Redesigning a small binder against a hemerythrin

The surface this binder covers is a largely hydrophobic stretch of helix, dotted with arginines, together with segments near both ends of the target's chain. The target is a hemerythrin from Sulfolobaceae, and the binder is a 93-residue miniprotein that meets it mainly through its fourth and fifth helices.

Target sequence: MYFVTKITQIVNDTTRLLLFEHAVLRIRLPLILKLKDEEKLNEFEKLHDFVVNSHAKVEDIVVFPLVEKKIVDPYSHDHLLIKKYGDGILKDRRMDWIERYIKTVLDHNKGEEEKVFPTLKQEISLEPSIRIIKEFGNEKYYYITGLEVP

Starting binder: MLTPEELFKEIFERAYDYVEENGSSPDDFDFEDFLDKFDLEEVIEVAKYLSGGDVSELQALIFLERMPILIFFGPGADPDDAAEFFKDFLKRQ

Folding the sequences together gives this model.
Amino acid sequence: MYFVTKITQIVNDTTRLLLFEHAVLRIRLPLILKLKDEEKLNEFEKLHDFVVNSHAKVEDIVVFPLVEKKIVDPYSHDHLLIKKYGDGILKDRRMDWIERYIKTVLDHNKGEEEKVFPTLKQEISLEPSIRIIKEFGNEKYYYITGLEVP
Amino acid sequence: MLTPEELFKEIFERAYDYVEENGSSPDDFDFEDFLDKFDLEEVIEVAKYLSGGDVSELQALIFLERMPILIFFGPGADPDDAAEFFKDFLKRQ
């Protein structure tokens, strides 16, 4: 059965993959706010794990080295802030901080779309990004994105 | 009146039409306006049919909002292929 769910059947390069992931986050992050109590924190933990250990990690390792340092440094710093903030939310169970976290991530993503990704001159291979996704975990990645890792 | 299968195809076609009329890119896509075009109870009914089980409101919203993303990134998606994707996707949520 060849249902169109594999990463390579949907996107052909890392920049397109990250744009797909931004679209997923733009919708799924605000939906966390509609959940209650433990369900809200459980979903937040899954999305935060994805943001830090898959999405941002691909950006840090695969994409940002190809971008002029002056352009990318603010966005690289944002990844550290996002990690610290989300880890703090989970540690202290600060559900009231989730909305600001969401705004921070979405504003950061829009900034990358406007200031970082347009500076890339060439398509970036999916292979190193797929390796990072495999380290993150194929089933966790599928839960968030609906994409199978090849 | 519609069977769940017919209702899914109507929902998917409506999502497809919306994306063609309003979607220049995922960045500019108004997901709140998109979601307003659908009756959540109908979406839940279709999601229950596809998953073969009970479906939470969150799962139904995730099901509905994933349609424009797949349409934008996967040109020419056949409704039957989409239905098969969503059957698996919803079960793994």

Every structure here is computed, and every verdict on binding comes from a prediction of the interface, not a measurement. Each variant is built on the baseline, the best design so far, and compared with it.

The first variant changes arginine 66 to aspartate and phenylalanine 72 to aspartate, both in helix 4. Arg66 hydrogen-bonds to the target's backbone at Ile144 and Thr145, close to the like-charged Arg28, while Phe72 only grazes the target's Arg16. The pair is predicted to weaken binding, and the baseline stays. The model cannot place this binder reliably. Two new carboxylates may suit so oily a surface poorly, but their effects cannot be separated.

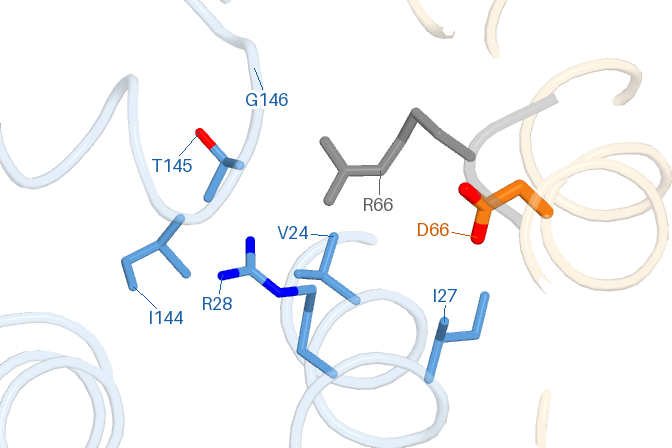
Arginine 66 to aspartate near the target's Arg28, Ile144 and Thr145, with the old side chain gray, the new one orange and target residues blue. Throughout, dashed lines are the polar contacts of just the one model drawn; the discussion ignores those that don't recur across predictions.

Also in helix 4, leucine 58 to tyrosine replaces a side chain resting on the target's Leu31 and Leu35. The predicted consequence is greatly strengthened binding, and this becomes the baseline. Tyr58 keeps those contacts, reaches the target's Ile32 and hydrogen-bonds to its Glu43. The ring probably covers more hydrophobic surface while the hydroxyl finds a polar partner, outweighing a lost salt bridge between binder Asp27 and target Arg26.

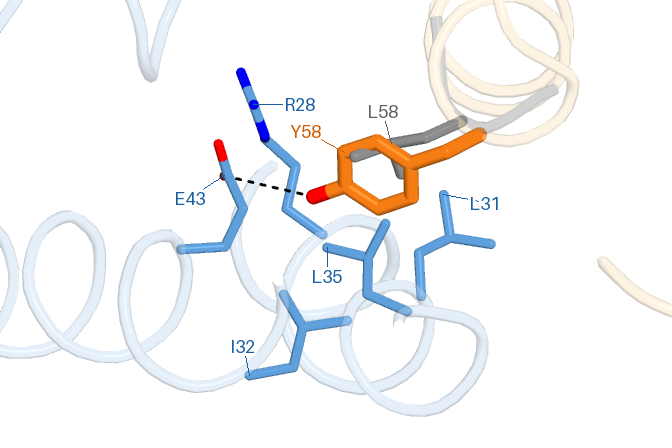
Leucine 58 to tyrosine among the target's Leu31, Ile32, Leu35 and Glu43.

The binder's last residue changes next, glutamine 93 to histidine. In the baseline, the glutamine hydrogen-bonds to the target's Arg28 and to the backbone of Tyr143, against which it also lies. Here the binder ends up binding far worse in the prediction, so glutamine stays. Histidine keeps the Tyr143 contacts but loses Arg28, suggesting that a rigid ring cannot bridge both partners as the flexible amide does.

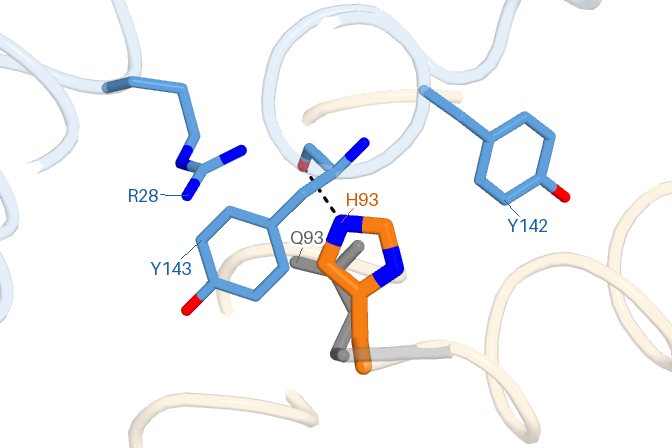
Glutamine 93 to histidine beside the target's Arg28, Tyr142 and Tyr143.

Aspartate 81 to alanine trims a helix 5 residue that touches the target's Tyr2 and Phe3 and hydrogen-bonds to the Tyr2 backbone. The computed binding outlook is neutral, and the baseline holds. Alanine merely brushes the target's Phe3, so the lost hydrogen bond seems to be worth little.

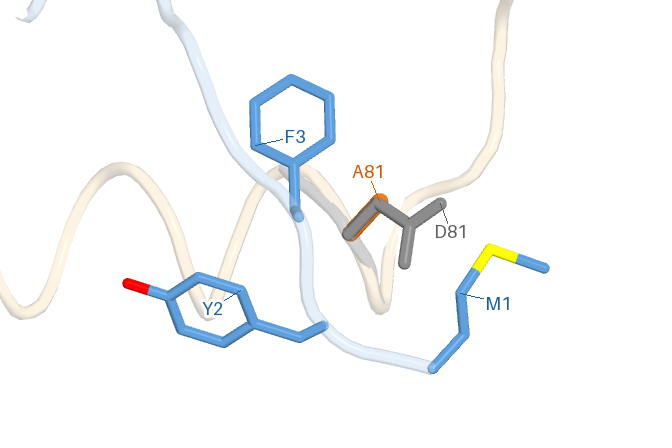
Aspartate 81 to alanine next to the target's Met1, Tyr2 and Phe3.

Two loop substitutions come together, phenylalanine 29 to leucine and glycine 74 to alanine. Phe29 has no lasting contact with the target, and Gly74 just skims its Phe3. The pair strengthens predicted binding, and both enter the baseline. Leu29 still makes no steady contact, but Ala74 settles on the target's Val4. So does the binder's Leu70, while its Arg66 now lies against target Phe20 and Ile27. The added methyl group may help seat helix 4, though neither substitution is tested alone.

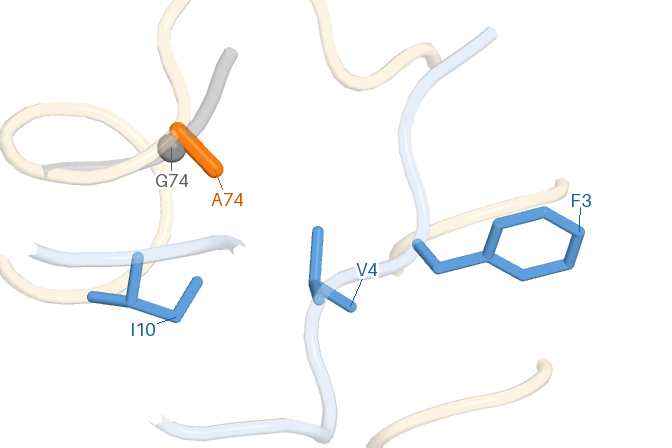
Glycine 74 to alanine near the target's Phe3, Val4 and Ile10.

Tyrosine 58 to isoleucine is paired with aspartate 88 to leucine in helix 5. Tyr58 spans the target's Leu31, Ile32, Leu35 and Glu43, while Asp88 now hardly reaches its Tyr142. The expected consequence is severely weakened binding, and neither is kept. No dependable arrangement of the complex emerges. Losing the tyrosine's reach and hydroxyl is a plausible cause, although Leu88 may contribute.

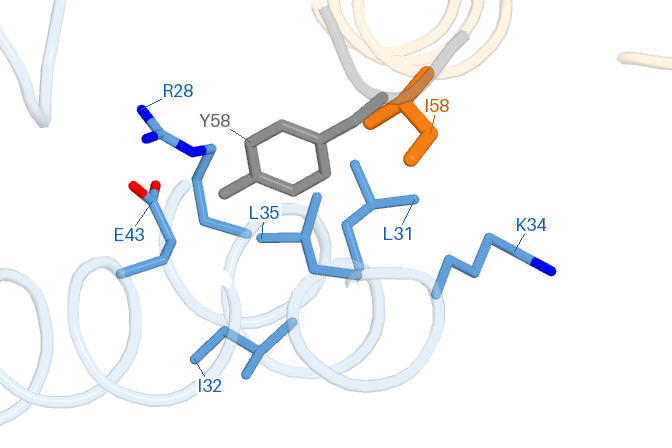
Tyrosine 58 to isoleucine facing the target's Leu31, Ile32, Leu35 and Glu43.

Leucine 70 to phenylalanine enlarges a helix 4 side chain that sits on the target's Val4. The modelled binder ends up binding about as well as before, and leucine stays. The ring leans on the target's Phe3 instead, apparently trading one hydrophobic contact for another.

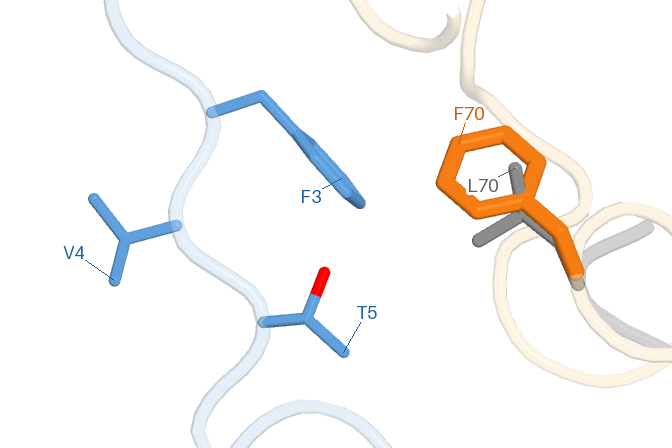
Leucine 70 to phenylalanine by the target's Phe3, Val4 and Thr5.

Glutamate 84 to aspartate shortens a helix 5 residue with no regular partner on the target. The predicted outlook for binding is neutral, leaving the baseline in place. Aspartate keeps the charge and finds no partner either, so the interface probably has little to respond to.

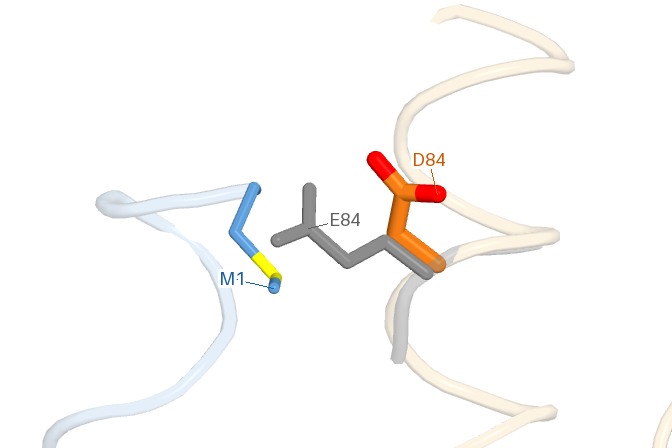
Glutamate 84 to aspartate, with the target's Met1.

The next variant combines isoleucine 62 to tyrosine, in helix 4, with phenylalanine 85 to tryptophan, in helix 5. Ile62 lightly touches the target's Ile27, Arg28 and Leu31, and Phe85 lies against its Val4 and Gly146. Together they are predicted to weaken binding sharply, and both are dropped. Tyr62 meets the target's Arg28 and Leu31, Trp85 meets its Phe3, Thr5 and Gly146, and each forms a hydrogen bond to the target's backbone. Yet the binder's Arg66 leaves target Phe20 and Ile27, and its Leu70 leaves Val4. The extra bulk may be unseating the neighbors.

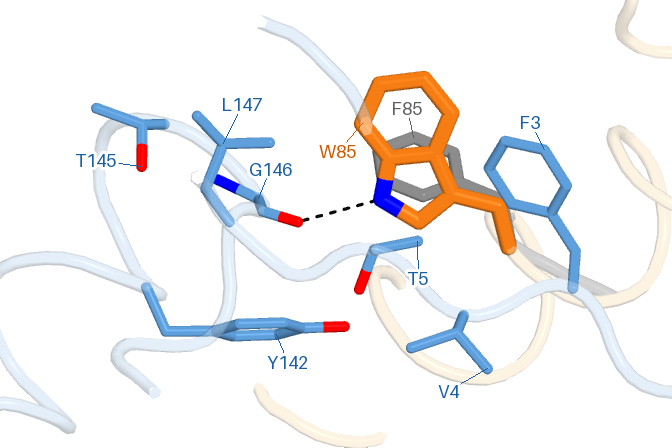
Phenylalanine 85 to tryptophan among the target's Phe3, Val4, Thr5 and Gly146.

Isoleucine 69 to phenylalanine alters the middle of helix 4, where the binder presses on the target's Phe20, Ala23, Val24 and Ile27. The computed consequence is preserved binding, and the baseline keeps isoleucine. The ring touches the same residues, but the binder shifts: its Glu65 gains a salt bridge to target Arg28, and its Tyr58 loses target Ile32. This patch seems to accept a larger hydrophobic group without rewarding it.

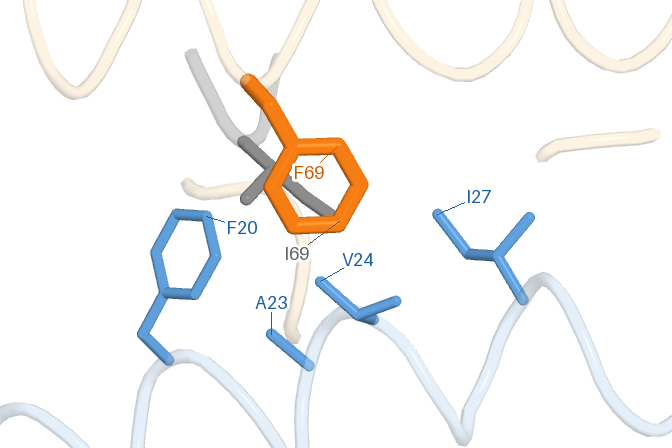
Isoleucine 69 to phenylalanine against the target's Phe20, Ala23, Val24 and Ile27.

Phenylalanine 85 to lysine puts a flexible, charged side chain where the ring meets the target's Val4 and Gly146. The binder ends up with far worse predicted binding, so phenylalanine remains. Lysine lies along the target's Phe3 and Thr5 instead, and the binder's Arg66 and Leu70 again lose their baseline packing. The flat ring probably fits against the glycine, which has no side chain, in a way lysine cannot copy.

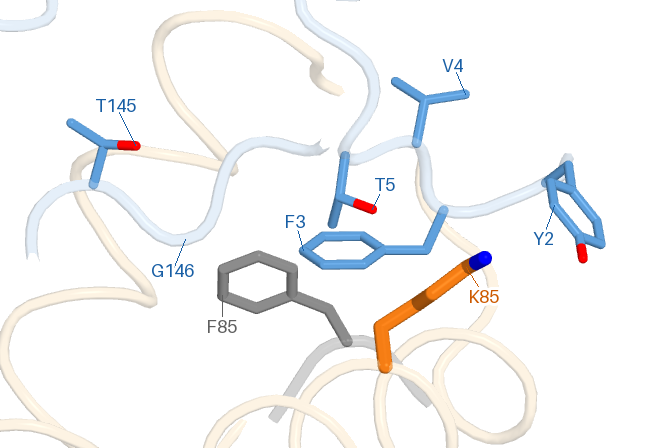
Phenylalanine 85 to lysine near the target's Phe3, Val4, Thr5 and Gly146.

Arginine 66 to glutamine comes with phenylalanine 85 to isoleucine. Arg66 lies across the target's Phe20 and Ile27 and hydrogen-bonds to its Thr145 backbone, while Phe85 touches its Val4 and Gly146. The modelled binding outlook is negative, and the baseline is unchanged. Gln66 bonds to the target's Ile144 backbone without the arginine's packing, and Ile85 moves to the target's Phe3 and Thr5. The binder's Leu70 and Ala74 both lose target Val4. Either substitution could be responsible.

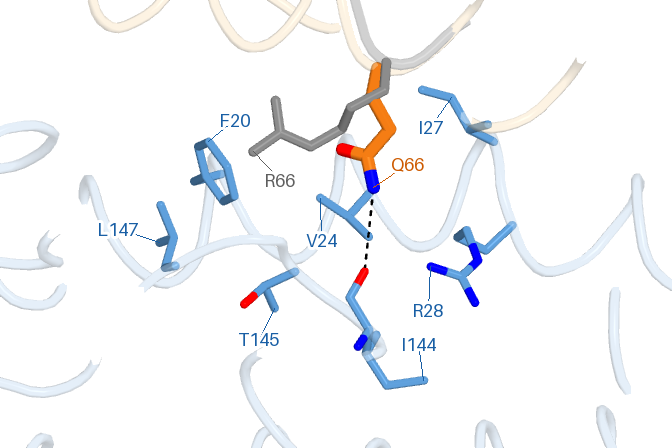
Arginine 66 to glutamine among the target's Phe20, Ile27, Ile144 and Thr145.

Aspartate 88 to glutamate lengthens a side chain that only skirts the target's Tyr142. This leaves predicted binding essentially unchanged, and aspartate stays. Glutamate makes the same glancing contact, suggesting that the extra length brings nothing useful within reach.

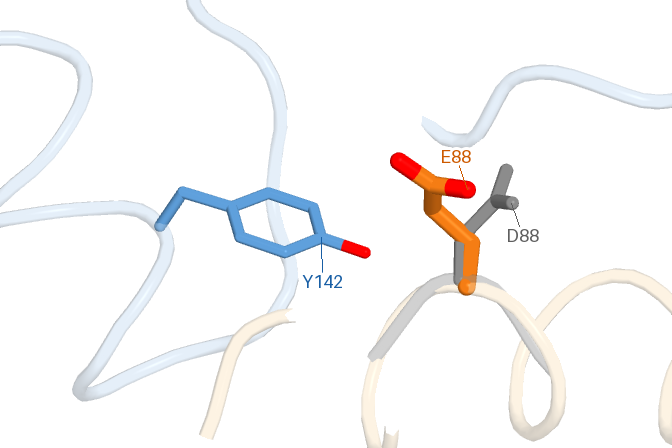
Aspartate 88 to glutamate beside the target's Tyr142.

Phenylalanine 73 to methionine is joined by aspartate 81 to phenylalanine. At the end of helix 4, Phe73 nestles among the target's Ile10, Val11, Arg16 and Phe20, whereas Asp81 now only brushes its Tyr2 and Val4. The predicted consequence is much weaker binding, and the variant is set aside. Met73 keeps only target Phe20, and Phe81 rests on target Phe3. Since position 81 tolerated alanine earlier, the underfilled pocket at 73 is the likelier cause, though a bulky ring at 81 could also hurt.

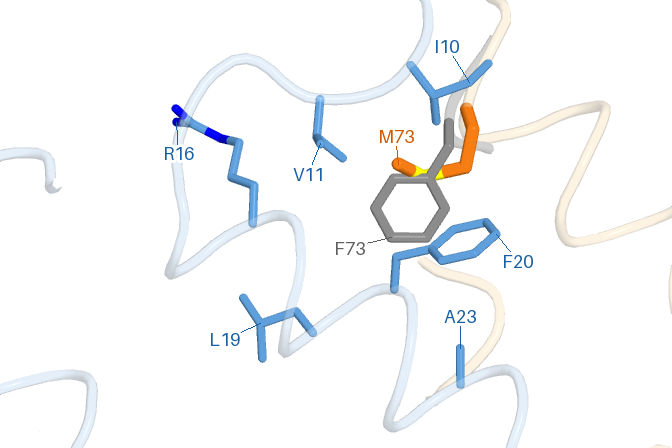
Phenylalanine 73 to methionine near the target's Ile10, Val11, Arg16 and Phe20.

Aspartate 27 to glutamate extends a loop residue lying near the target's Glu113, which is also negative. In the model, the binder ends up binding much as before, so the baseline stands. Glu27 touches target Glu113 and the binder's Pro26 picks up target Leu19, but these peripheral contacts appear to matter little.

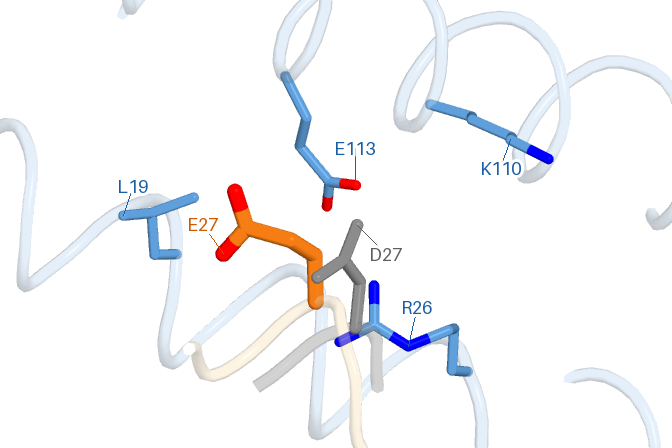
Aspartate 27 to glutamate by the target's Leu19, Arg26, Lys110 and Glu113.

Phenylalanine 85 to valine sets a small, branched side chain in place of the ring on the target's Val4 and Gly146. The computed binding outlook is strongly negative, and phenylalanine is retained. Like lysine, valine contacts the target's Phe3 and Thr5, misses Gly146 and disturbs the packing of binder Arg66 and Leu70. Being hydrophobic is apparently not enough here without the right size and shape.

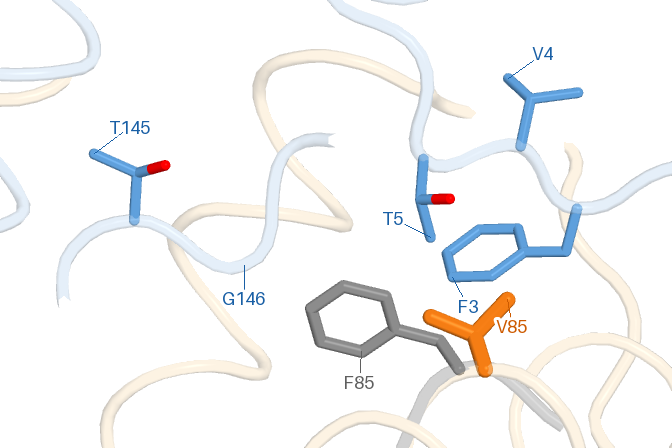
Phenylalanine 85 to valine near the target's Phe3, Val4, Thr5 and Gly146.

Arginine 66 to lysine and phenylalanine 73 to leucine each keep the character of the old residue. Arg66 touches the target's Phe20, Ile27 and Thr145, and Phe73 its Ile10, Val11, Arg16 and Phe20. The pair is predicted to weaken binding greatly and is not kept. Lys66 bonds to the target's backbone at Ile144 and Thr145, but loses the packing and sits near the positive Arg28. Leu73, like methionine, holds only target Phe20. Both losses could matter.

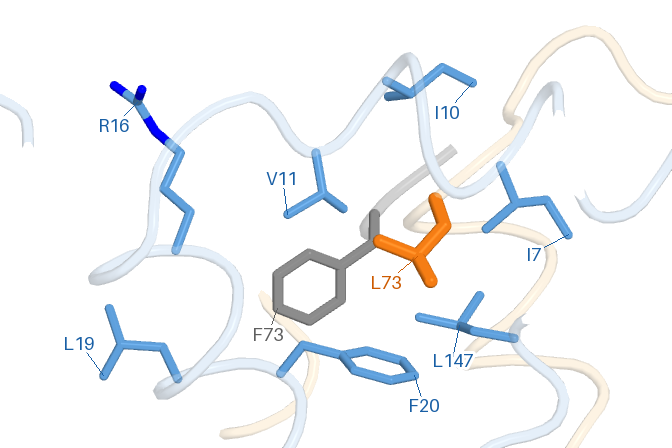
Phenylalanine 73 to leucine near the target's Ile10, Val11, Arg16 and Phe20.

The best design overall carries leucine 58 to tyrosine, phenylalanine 29 to leucine and glycine 74 to alanine. Its interface is modelled with confidence, and its predicted binding is far better than the starting binder's.

Final binder: MLTPEELFKEIFERAYDYVEENGSSPDDLDFEDFLDKFDLEEVIEVAKYLSGGDVSEYQALIFLERMPILIFFAPGADPDDAAEFFKDFLKRQ

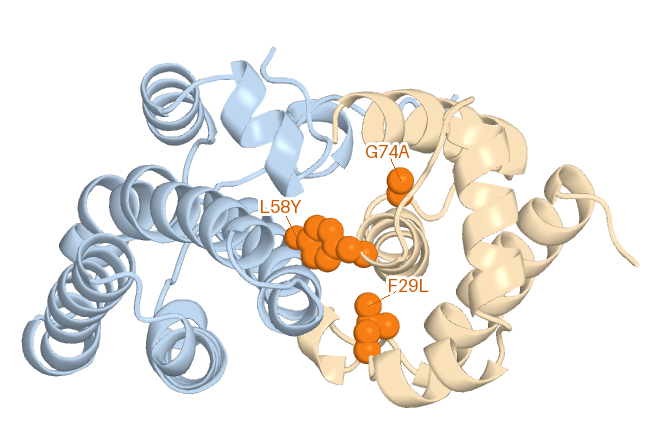
The final complex, with the target pale blue, the binder pale orange and side chains that differ from the start as orange spheres.

Against this target, the predictions favor a hydrophobic helix 4 with polar contacts at its edges. They favor tyrosine at binder position 58, covering the target's Leu31, Ile32 and Leu35 while bonding to Glu43. Positions 69 and 70 take either their original aliphatic residues or phenylalanine. Arginine at 66, phenylalanine at 73 and alanine at 74 also look preferable, though that evidence comes only from paired substitutions.

Further along, the predictions favor phenylalanine at 85, against the target's Val4 and Gly146, and glutamine at 93, linking its Arg28 and Tyr143. The binder's Phe89 on target Tyr142 and its Arg92, salt-bridged to target Glu139 and Glu148, complete this side but are never varied. Binder positions 27, 81, 84 and 88 tolerate modest changes. The things to avoid are smaller or charged residues at 85, histidine at 93, aspartates together at 66 and 72, and added bulk that displaces neighboring contacts.